# Substitutions in a minibinder against a DUF4760 domain-containing protein

The target is a DUF4760 domain-containing protein.

Target sequence: MKLTTTSEMPQSAPLDNIEWWKLGVQAGAYAITWVIVFVGWRVNSAQNDRRDARKEVREYVDATAALIREAESHGMSFLSKDEADLSLYWATYFAVQRIDISTLPLPNISDVTRQLVSFRKLMTNKVTIGPESPLPPAADRRHLMFEVSRGANKFIAVLEDGYRKRYPLR

Starting binder sequence: GKEELEELLEFLEEFQEYLIELEDDLEEAVEDYVDEYGDGNREVGKFFQVVDQEIFPAKFINRILIYAVKKSL

Co-folded model of the target and the binder:
């Protein structure tokens, strides 16, 4: 049963729809804080039963680097066309989506995450803006191809740095 | 109707801009954390990744919705 002394409509109702979604995302961020407390507690008690391998971690780093190179390759192909190719747009977007660093046991995971966020921004805010959007202007496309290459190289370099920090060699 | 689709499109485009802003804010927060505390705390690094995993798919789904609404107009 609902008891209201007023038929009050939120005065923020005249605000644009983005404020409504912003409130939803902020509530989600609060819920994420609670998830972190729970996940941190659960992860603290987890173990890996098999761990003898610099080789195993090497393989994870190499697989992640391969996903980064695949996304780079799709982005380069998209930028090299004379017109926006919808299938290359989706291929680029999905390749970027598939980059997963959650299983990497690297000591610099915060810096790796920074590179992931930065790379995803580059690939989806500058390269593949939207499926109906035109290609970036021709003058910008060569610069963007350079940025994609540099972004991929930097991301992979941070992965390699993390591996070296975890398994220093002589 | 068409009017309703145009209103939905305006909302979706505004939401897209907000998600891009939120992604920028996340990148800045990660940079500030690493600059101040270094990159050694694995749980905080995983937290940032979880937040990114919520924002990035939302941007993607919202772009699909924008595309579908534009095609229906």
């Amino acid at each position: 049963m609902k008891l209201t002394t007023t038929s009050e409509m939120p005065q923020s109702a005249p605000l644009d729809n983005i404020e409504w979604w912003k409130l939803g995302v902020q509530a989600g961020a609060y819920a994420i804080t609670w998830v972190i407390v729970f996940v941190g507690w659960r992860v603290n008690s987890a173990q890996n039963d098999r761990r003898d391998a610099r080789k195993e971690v090497r393989e994870y780093v190499d697989a992640t680097a391969a996903l980064i190179r695949e996304a780079e390759s799709h982005g380069m192909s998209f930028l090299s066309k004379d017109e926006a190719d919808l299938s290359l747009y989706w291929a680029t977007y999905f390749a970027v989506q598939r980059i997963d660093i959650s299983t990497l046991p690297l000591p610099n995971i915060s810096d790796v995450t920074r590179q992931l966020v930065s790379f995803r921004k580059l690939m989806t805010n500058k390269v593949t803006i939207g499926p109906e959007s035109p290609l970036p202007p021709a003058a910008d496309r060569r610069h963007l191809m350079f940025e994609v290459s540099r972004g991929a190289n930097k991301f992979i370099a941070v992965l390699e740095d993390g591996y070296r920090k975890r398994y220093p060699l002589r | 109707g068409k009017e309703e689709l145009e209103e939905l499109l305006e909302f979706l485009e505004e939401f897209q801009e907000y998600l891009i802003e939120l992604e920028d804010d996340l990148e800045e927060a990660v940079e500030d954390y690493v600059d101040e505390y270094g990159d050694g705390n694995r749980e905080v690094g995983k937290f940032f990744q979880v937040v990114d995993q919520e924002i990035f798919p939302a941007k993607f789904i919202n772009r699909i919705l924008i595309y579908a609404v534009k095609k229906s107009l």

All structures and binding effects described here are computed predictions, and none has been measured.

## Round 1: Q16R

Q16R is predicted to improve binding greatly. In the binder's first helix, Q16 has no consistent contact with the target, whereas the longer arginine hydrogen-bonds to the backbone of I129 in a target loop. Arginine is a good donor for exposed backbone carbonyls, so this added anchor may explain the gain. Elsewhere, binder R63 picks up contacts with target Y89 and T124, and binder I20 loses its packing against target N125. Q16R is carried forward as the running best.

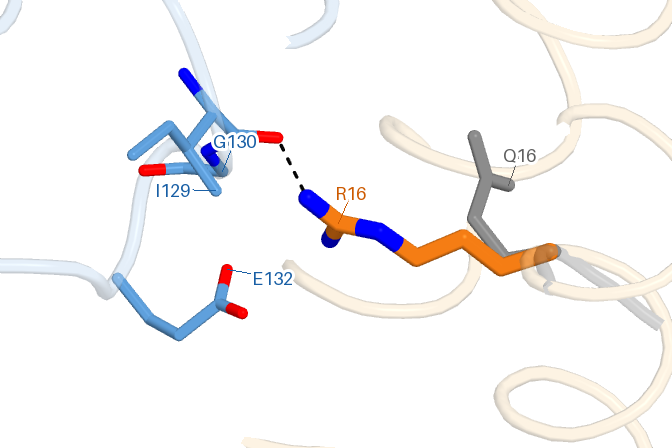
Q16R near target I129, G130 and E132, with the old binder superposed on the new pose; the old side chain is gray, the new one orange and the target residues blue. In every panel, a dashed line is a polar contact in that particular model; a bond that most other predictions lack is treated as absent in the text.

## Round 2: E27V

The E27V variant is a far poorer predicted binder than the running best. Binder E27, in the first helix, lies against target V117, hydrogen-bonds to S118 and forms a salt bridge with K121. Valine keeps only a packing contact with K121. The binder also moves, and its L26, V30 and V34 come away from target V117, R114 and S110, although other contacts form. The carboxylate probably helps hold this helix in register, which a short nonpolar group cannot do in the same way. E27 stays.

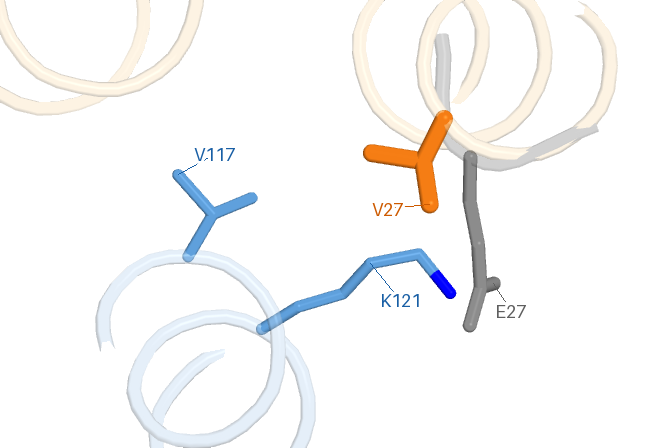
E27V beside target V117 and K121, with the old binder superposed on the new pose.

## Round 3: F56V+L65I

The predicted effect of F56V+L65I is strongly negative. Binder F56, in the second helix, nestles among target Y93, V96, Q97, R120 and T124, while binder L65 has no regular partner on the target. The variant yields no reliable bound structure, so its contacts are unknown. Valine is probably too small to replace the aromatic ring, but the paired change does not exclude a role for L65I. Neither substitution is kept.

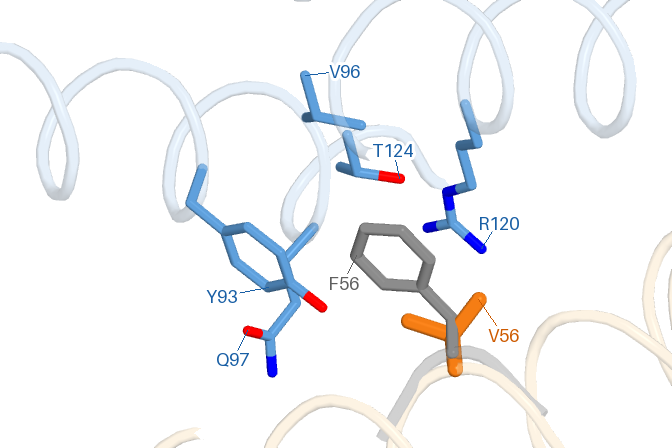
F56V among target Y93, V96, Q97, R120 and T124, with the variant superposed on the earlier pose.

## Round 4: K59R

K59R is predicted to be highly deleterious. From the binder's second helix, K59 hydrogen-bonds to target T124 and N125. With arginine there, the binder can no longer be placed with confidence. Since the charge is unchanged, the site may suit the compact amino group of lysine better than a broad, flat guanidinium. The running best retains K59.

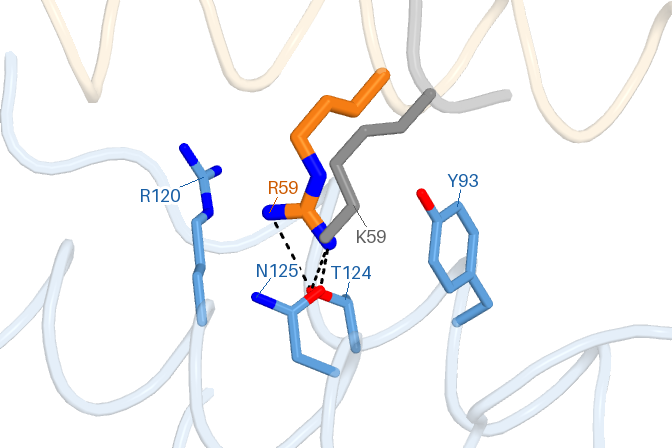
K59R with target Y93, R120, T124 and N125.

## Round 5: R63N

R63N gives a better predicted binder. In the second helix, R63 hydrogen-bonds to target Y89 and to the backbone of T124, T128 and I129, and rests against Y93 and T124. Asparagine keeps the bond to Y89 and packs against target W90, so a compact polar group may fit this aromatic patch more easily.

The effects extend further. Binder F60 loses contacts with target Y93 and F94, while an additional area is engaged, with binder F11 meeting target Q26 and binder E54 meeting target I36 and V37. The gain therefore need not be purely local. The running best becomes Q16R+R63N.

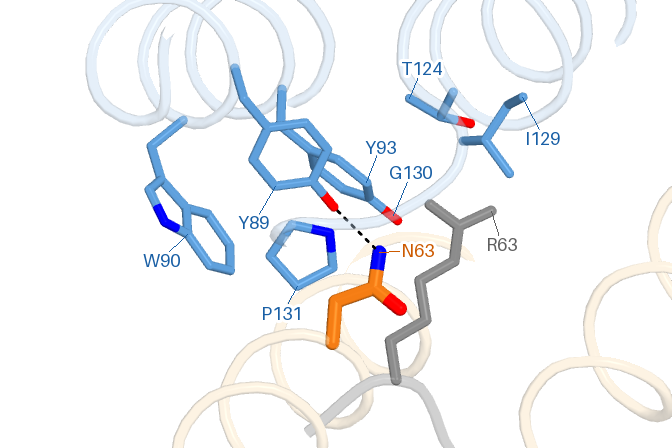
R63N with target Y89, W90, Y93, T124 and the I129 to P131 loop.

## Round 6: V50R

V50R is predicted to be about neutral. Binder V50, in the second helix, touches target V37, G40, W41 and N44, whereas arginine finds no lasting partner. The new contacts of binder F11 and E54 also disappear, while binder F60 regains target F94. This suggests that the additional area contributes little, or that its loss is offset. The substitution is not carried forward.

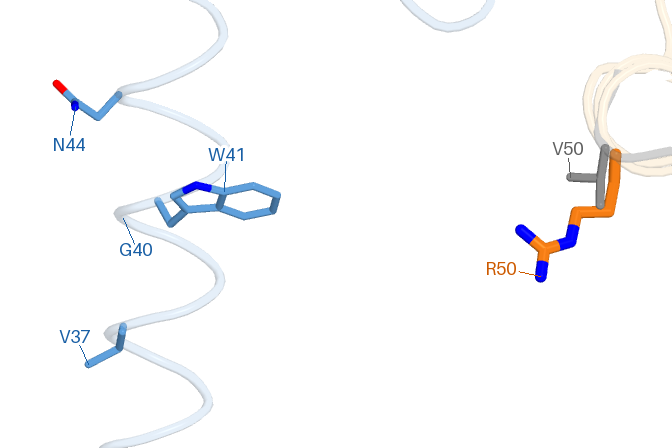
V50R with target V37, G40, W41 and N44.

## Round 7: V50P+N63D

Together, V50P+N63D are predicted to impair binding severely. Proline gives up the target contacts of binder V50. Binder D63 keeps those of asparagine with target Y89 and W90, and adds a hydrogen bond to Y93 and packing against P131.

Losing the V50 contacts is tolerated in round 6, so that alone is an unlikely cause. Proline lacks a backbone NH and may distort the second helix, and aspartate may pay a price for placing a charge among aromatic rings. This round cannot separate the two, and both are dropped.

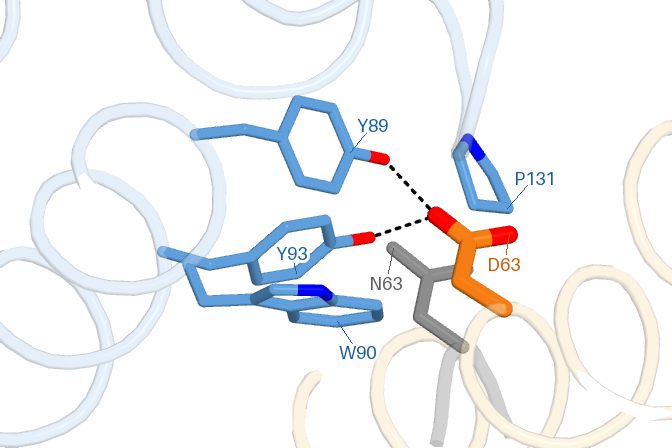
N63D with target Y89, W90, Y93 and P131.

## Round 8: Q49R

Q49R has a large negative predicted effect. Binder Q49, in the second helix, sits against target I101 and I109, and no dependable pose emerges once it is replaced. A longer, charged side chain is plausibly hard to accommodate beside these hydrophobic isoleucines. Q49 remains.

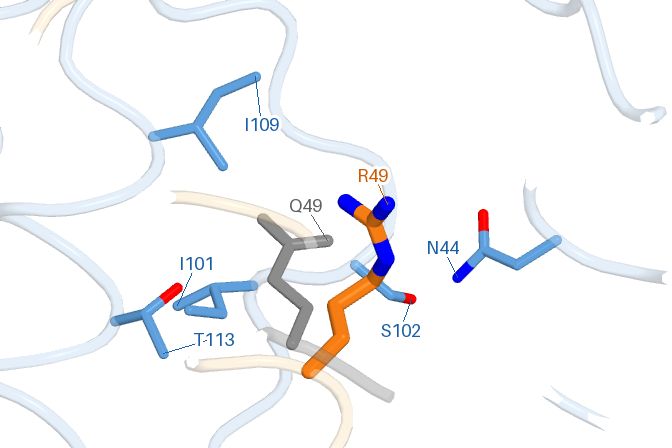
Q49R near target N44, I101, S102, I109 and T113, with the variant superposed on the earlier pose.

## Round 9: F48Y

With F48Y, the design is a much poorer predicted binder. F48, in the binder's second helix, only grazes target S110 and T113. Tyrosine instead lies against target R114 and V117 in a shifted pose, and binder F11, V50 and E54 lose contacts. The added hydroxyl may lack room or a hydrogen-bond partner in the original arrangement. Closer contact at one residue does not ensure a better interface, and F48 is kept.

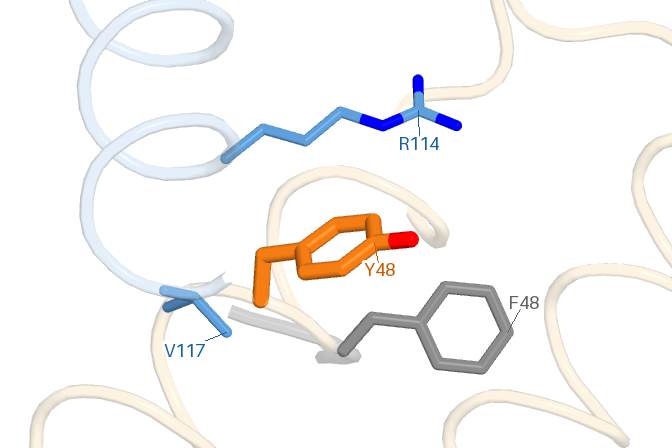
F48Y beside target R114 and V117, with the old binder superposed on the new pose.

## Round 10: F11N+K70H

F11N+K70H is predicted to be deleterious. In the first helix, binder F11 covers target V25 and Q26, which the smaller, polar asparagine fails to hold. In the second helix, binder K70 only brushes target E132, whereas histidine packs against P131 and E132 and hydrogen-bonds to the P131 backbone. The pose changes, and binder E23 loses its hydrogen bond to target N125. Either the lost ring or the rearranged loop contact could be responsible. The running best is unchanged.

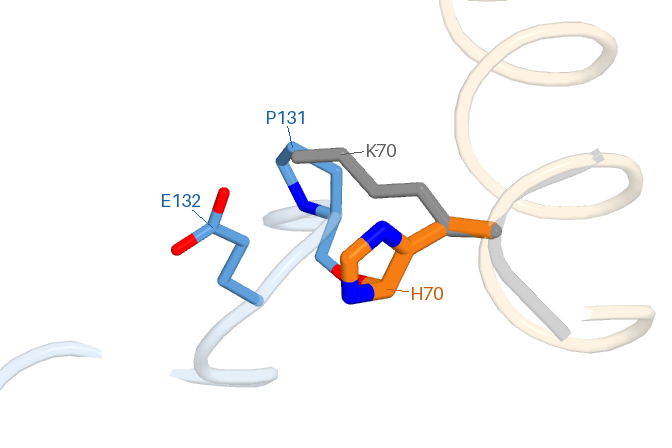
K70H beside target P131 and E132, with the old binder superposed on the new pose.

## Round 11: E43Q

E43Q is predicted to impair binding sharply. Binder E43, in the second helix, hydrogen-bonds to target S45, and the variant has no trustworthy placement on the target. Glutamine could in principle make a similar bond, so this contact does not explain so large an effect, though the lost charge may matter. E43 stays.

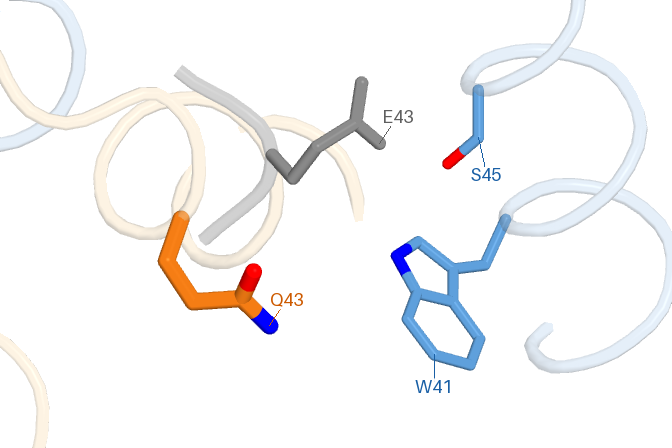
E43Q near target W41 and S45, with the variant superposed on the earlier pose.

## Round 12: F15I+R42M

The F15I+R42M variant is a poorer predicted binder. Binder F15, in the first helix, leans on target A29 and Y30, and isoleucine maintains neither contact. In the second helix, binder R42 makes glancing contact with target D49 and I109, while methionine settles against target P105. Lost aromatic packing may outweigh that new contact, but removing the arginine's charge could also contribute. Neither substitution is adopted.

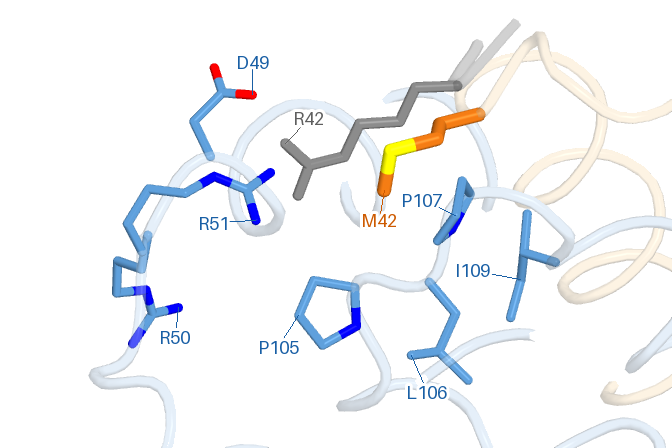
R42M with target D49, R50, R51, P105, L106, P107 and I109.

## Round 13: E23Y+L26F

E23Y+L26F is predicted to be beneficial. Both positions lie in the binder's first helix. E23 touches target K121 and hydrogen-bonds to N125, and tyrosine trades that bond for packing across target V117, R120 and K121. Binder F26 contacts target V117, as leucine does. The rings plausibly cover more of this valine and of the aliphatic stems of the nearby basic residues, though neither substitution can be credited alone.

Binder E31 also gains a salt bridge with target R114, binder I20 a backbone hydrogen bond with target N125, and binder Q49 a contact with target T113. Binder F11, V50 and E54 lose contacts in the additional area. Both substitutions join the running best.

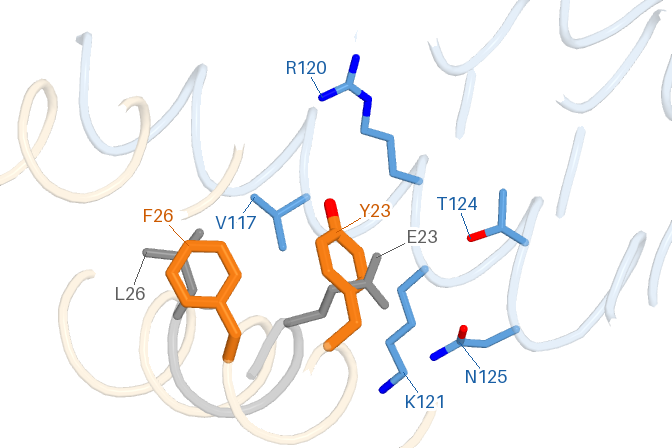
E23Y+L26F with target V117, R120, K121, T124 and N125.

## Round 14: G45L

For G45L, the predicted effect is negative. Binder G45, in the second helix, lies just within reach of target I109, S110 and T113. Leucine packs against I109 and S110, and some polar contacts appear elsewhere, but binder Y23 loses target V117 and binder Q49 loses target T113. The extra bulk may prevent the close approach that glycine allows. G45 is retained.

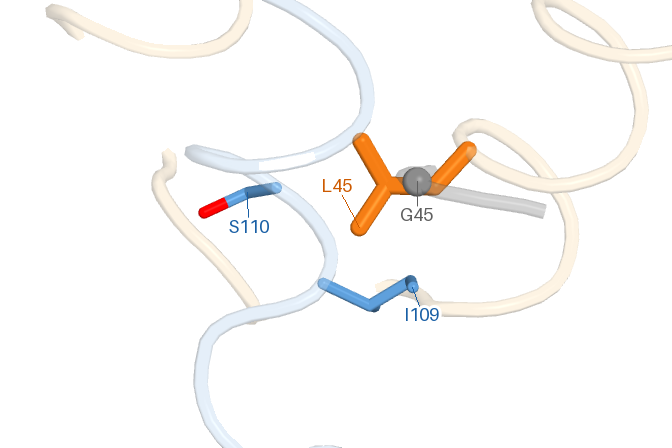
G45L with target I109 and S110.

## Round 15: E28D

E28D leaves predicted binding essentially unchanged. Binder E28, in the first helix, has no persistent target contact, and aspartate only skims target K121. Shortening a peripheral side chain while keeping its charge seems to matter little. The running best keeps E28.

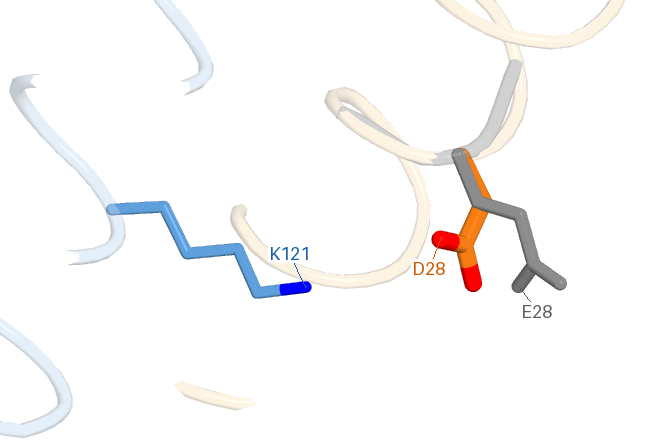
E28D near target K121, with the old binder superposed on the new pose.

## Round 16: R42K

The predicted effect of R42K is roughly neutral. Binder R42, early in the second helix, rests on target I109, and lysine touches both I109 and P107. Each offers a long aliphatic stem with a positive tip, which probably makes them interchangeable at this target loop. R42K is not carried forward.

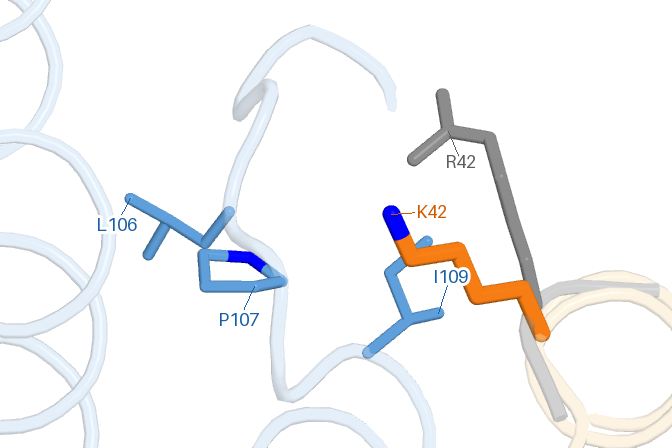
R42K with target L106, P107 and I109.

## The final design

The overall best is Q16R+E23Y+L26F+R63N, a far better predicted binder than the starting design, with a confidently modelled interface.

Final binder sequence: GKEELEELLEFLEEFREYLIELYDDFEEAVEDYVDEYGDGNREVGKFFQVVDQEIFPAKFINNILIYAVKKSL

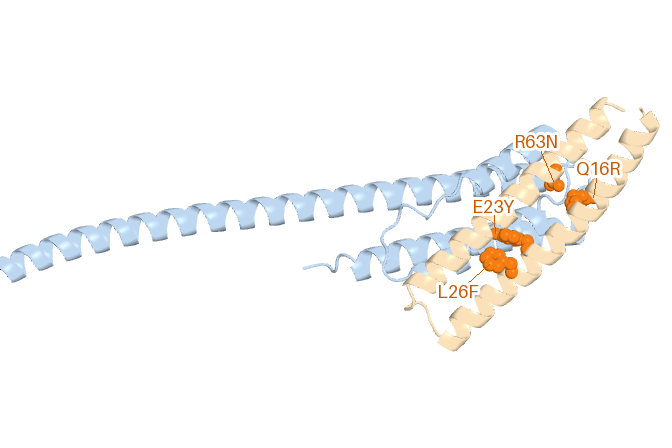
The whole final complex, with the target pale blue, the binder pale orange and the side chains that differ from the start as orange spheres.

## What this target wants from a binder

On the binder's first helix, the predictions favor aromatic packing flanked by acidic side chains. Binder Y23 and F26, favored as a pair, cover target V117, while binder D24 and E27 pair with target K121 and binder E31 with target R114. Arginine is strongly favored over glutamine at binder position 16, although its bond to the target loop does not persist in the final model.

On the second helix, the favored design places large hydrophobic groups, binder F56, F60, I64 and Y67, along the target surface around W90, Y93 and Q97. Polar residues complete this face: binder D52 pairs with target R120, binder K59 bonds to target T124 and N125, and a compact, neutral N63 on the binder bonds to target Y89. Near target I109 and T113, the predictions prefer binder G45, F48 and Q49 to the larger replacements tried.

The predictions argue against replacing binder E27 with valine, neutralizing E43, or placing arginine at 49 or 59. Shrinking binder F56 and putting proline in the second helix also look risky, though each is seen only alongside another substitution. Contacts with the target stretch from V25 to N44 appear dispensable, since the final design is predicted to bind better without them.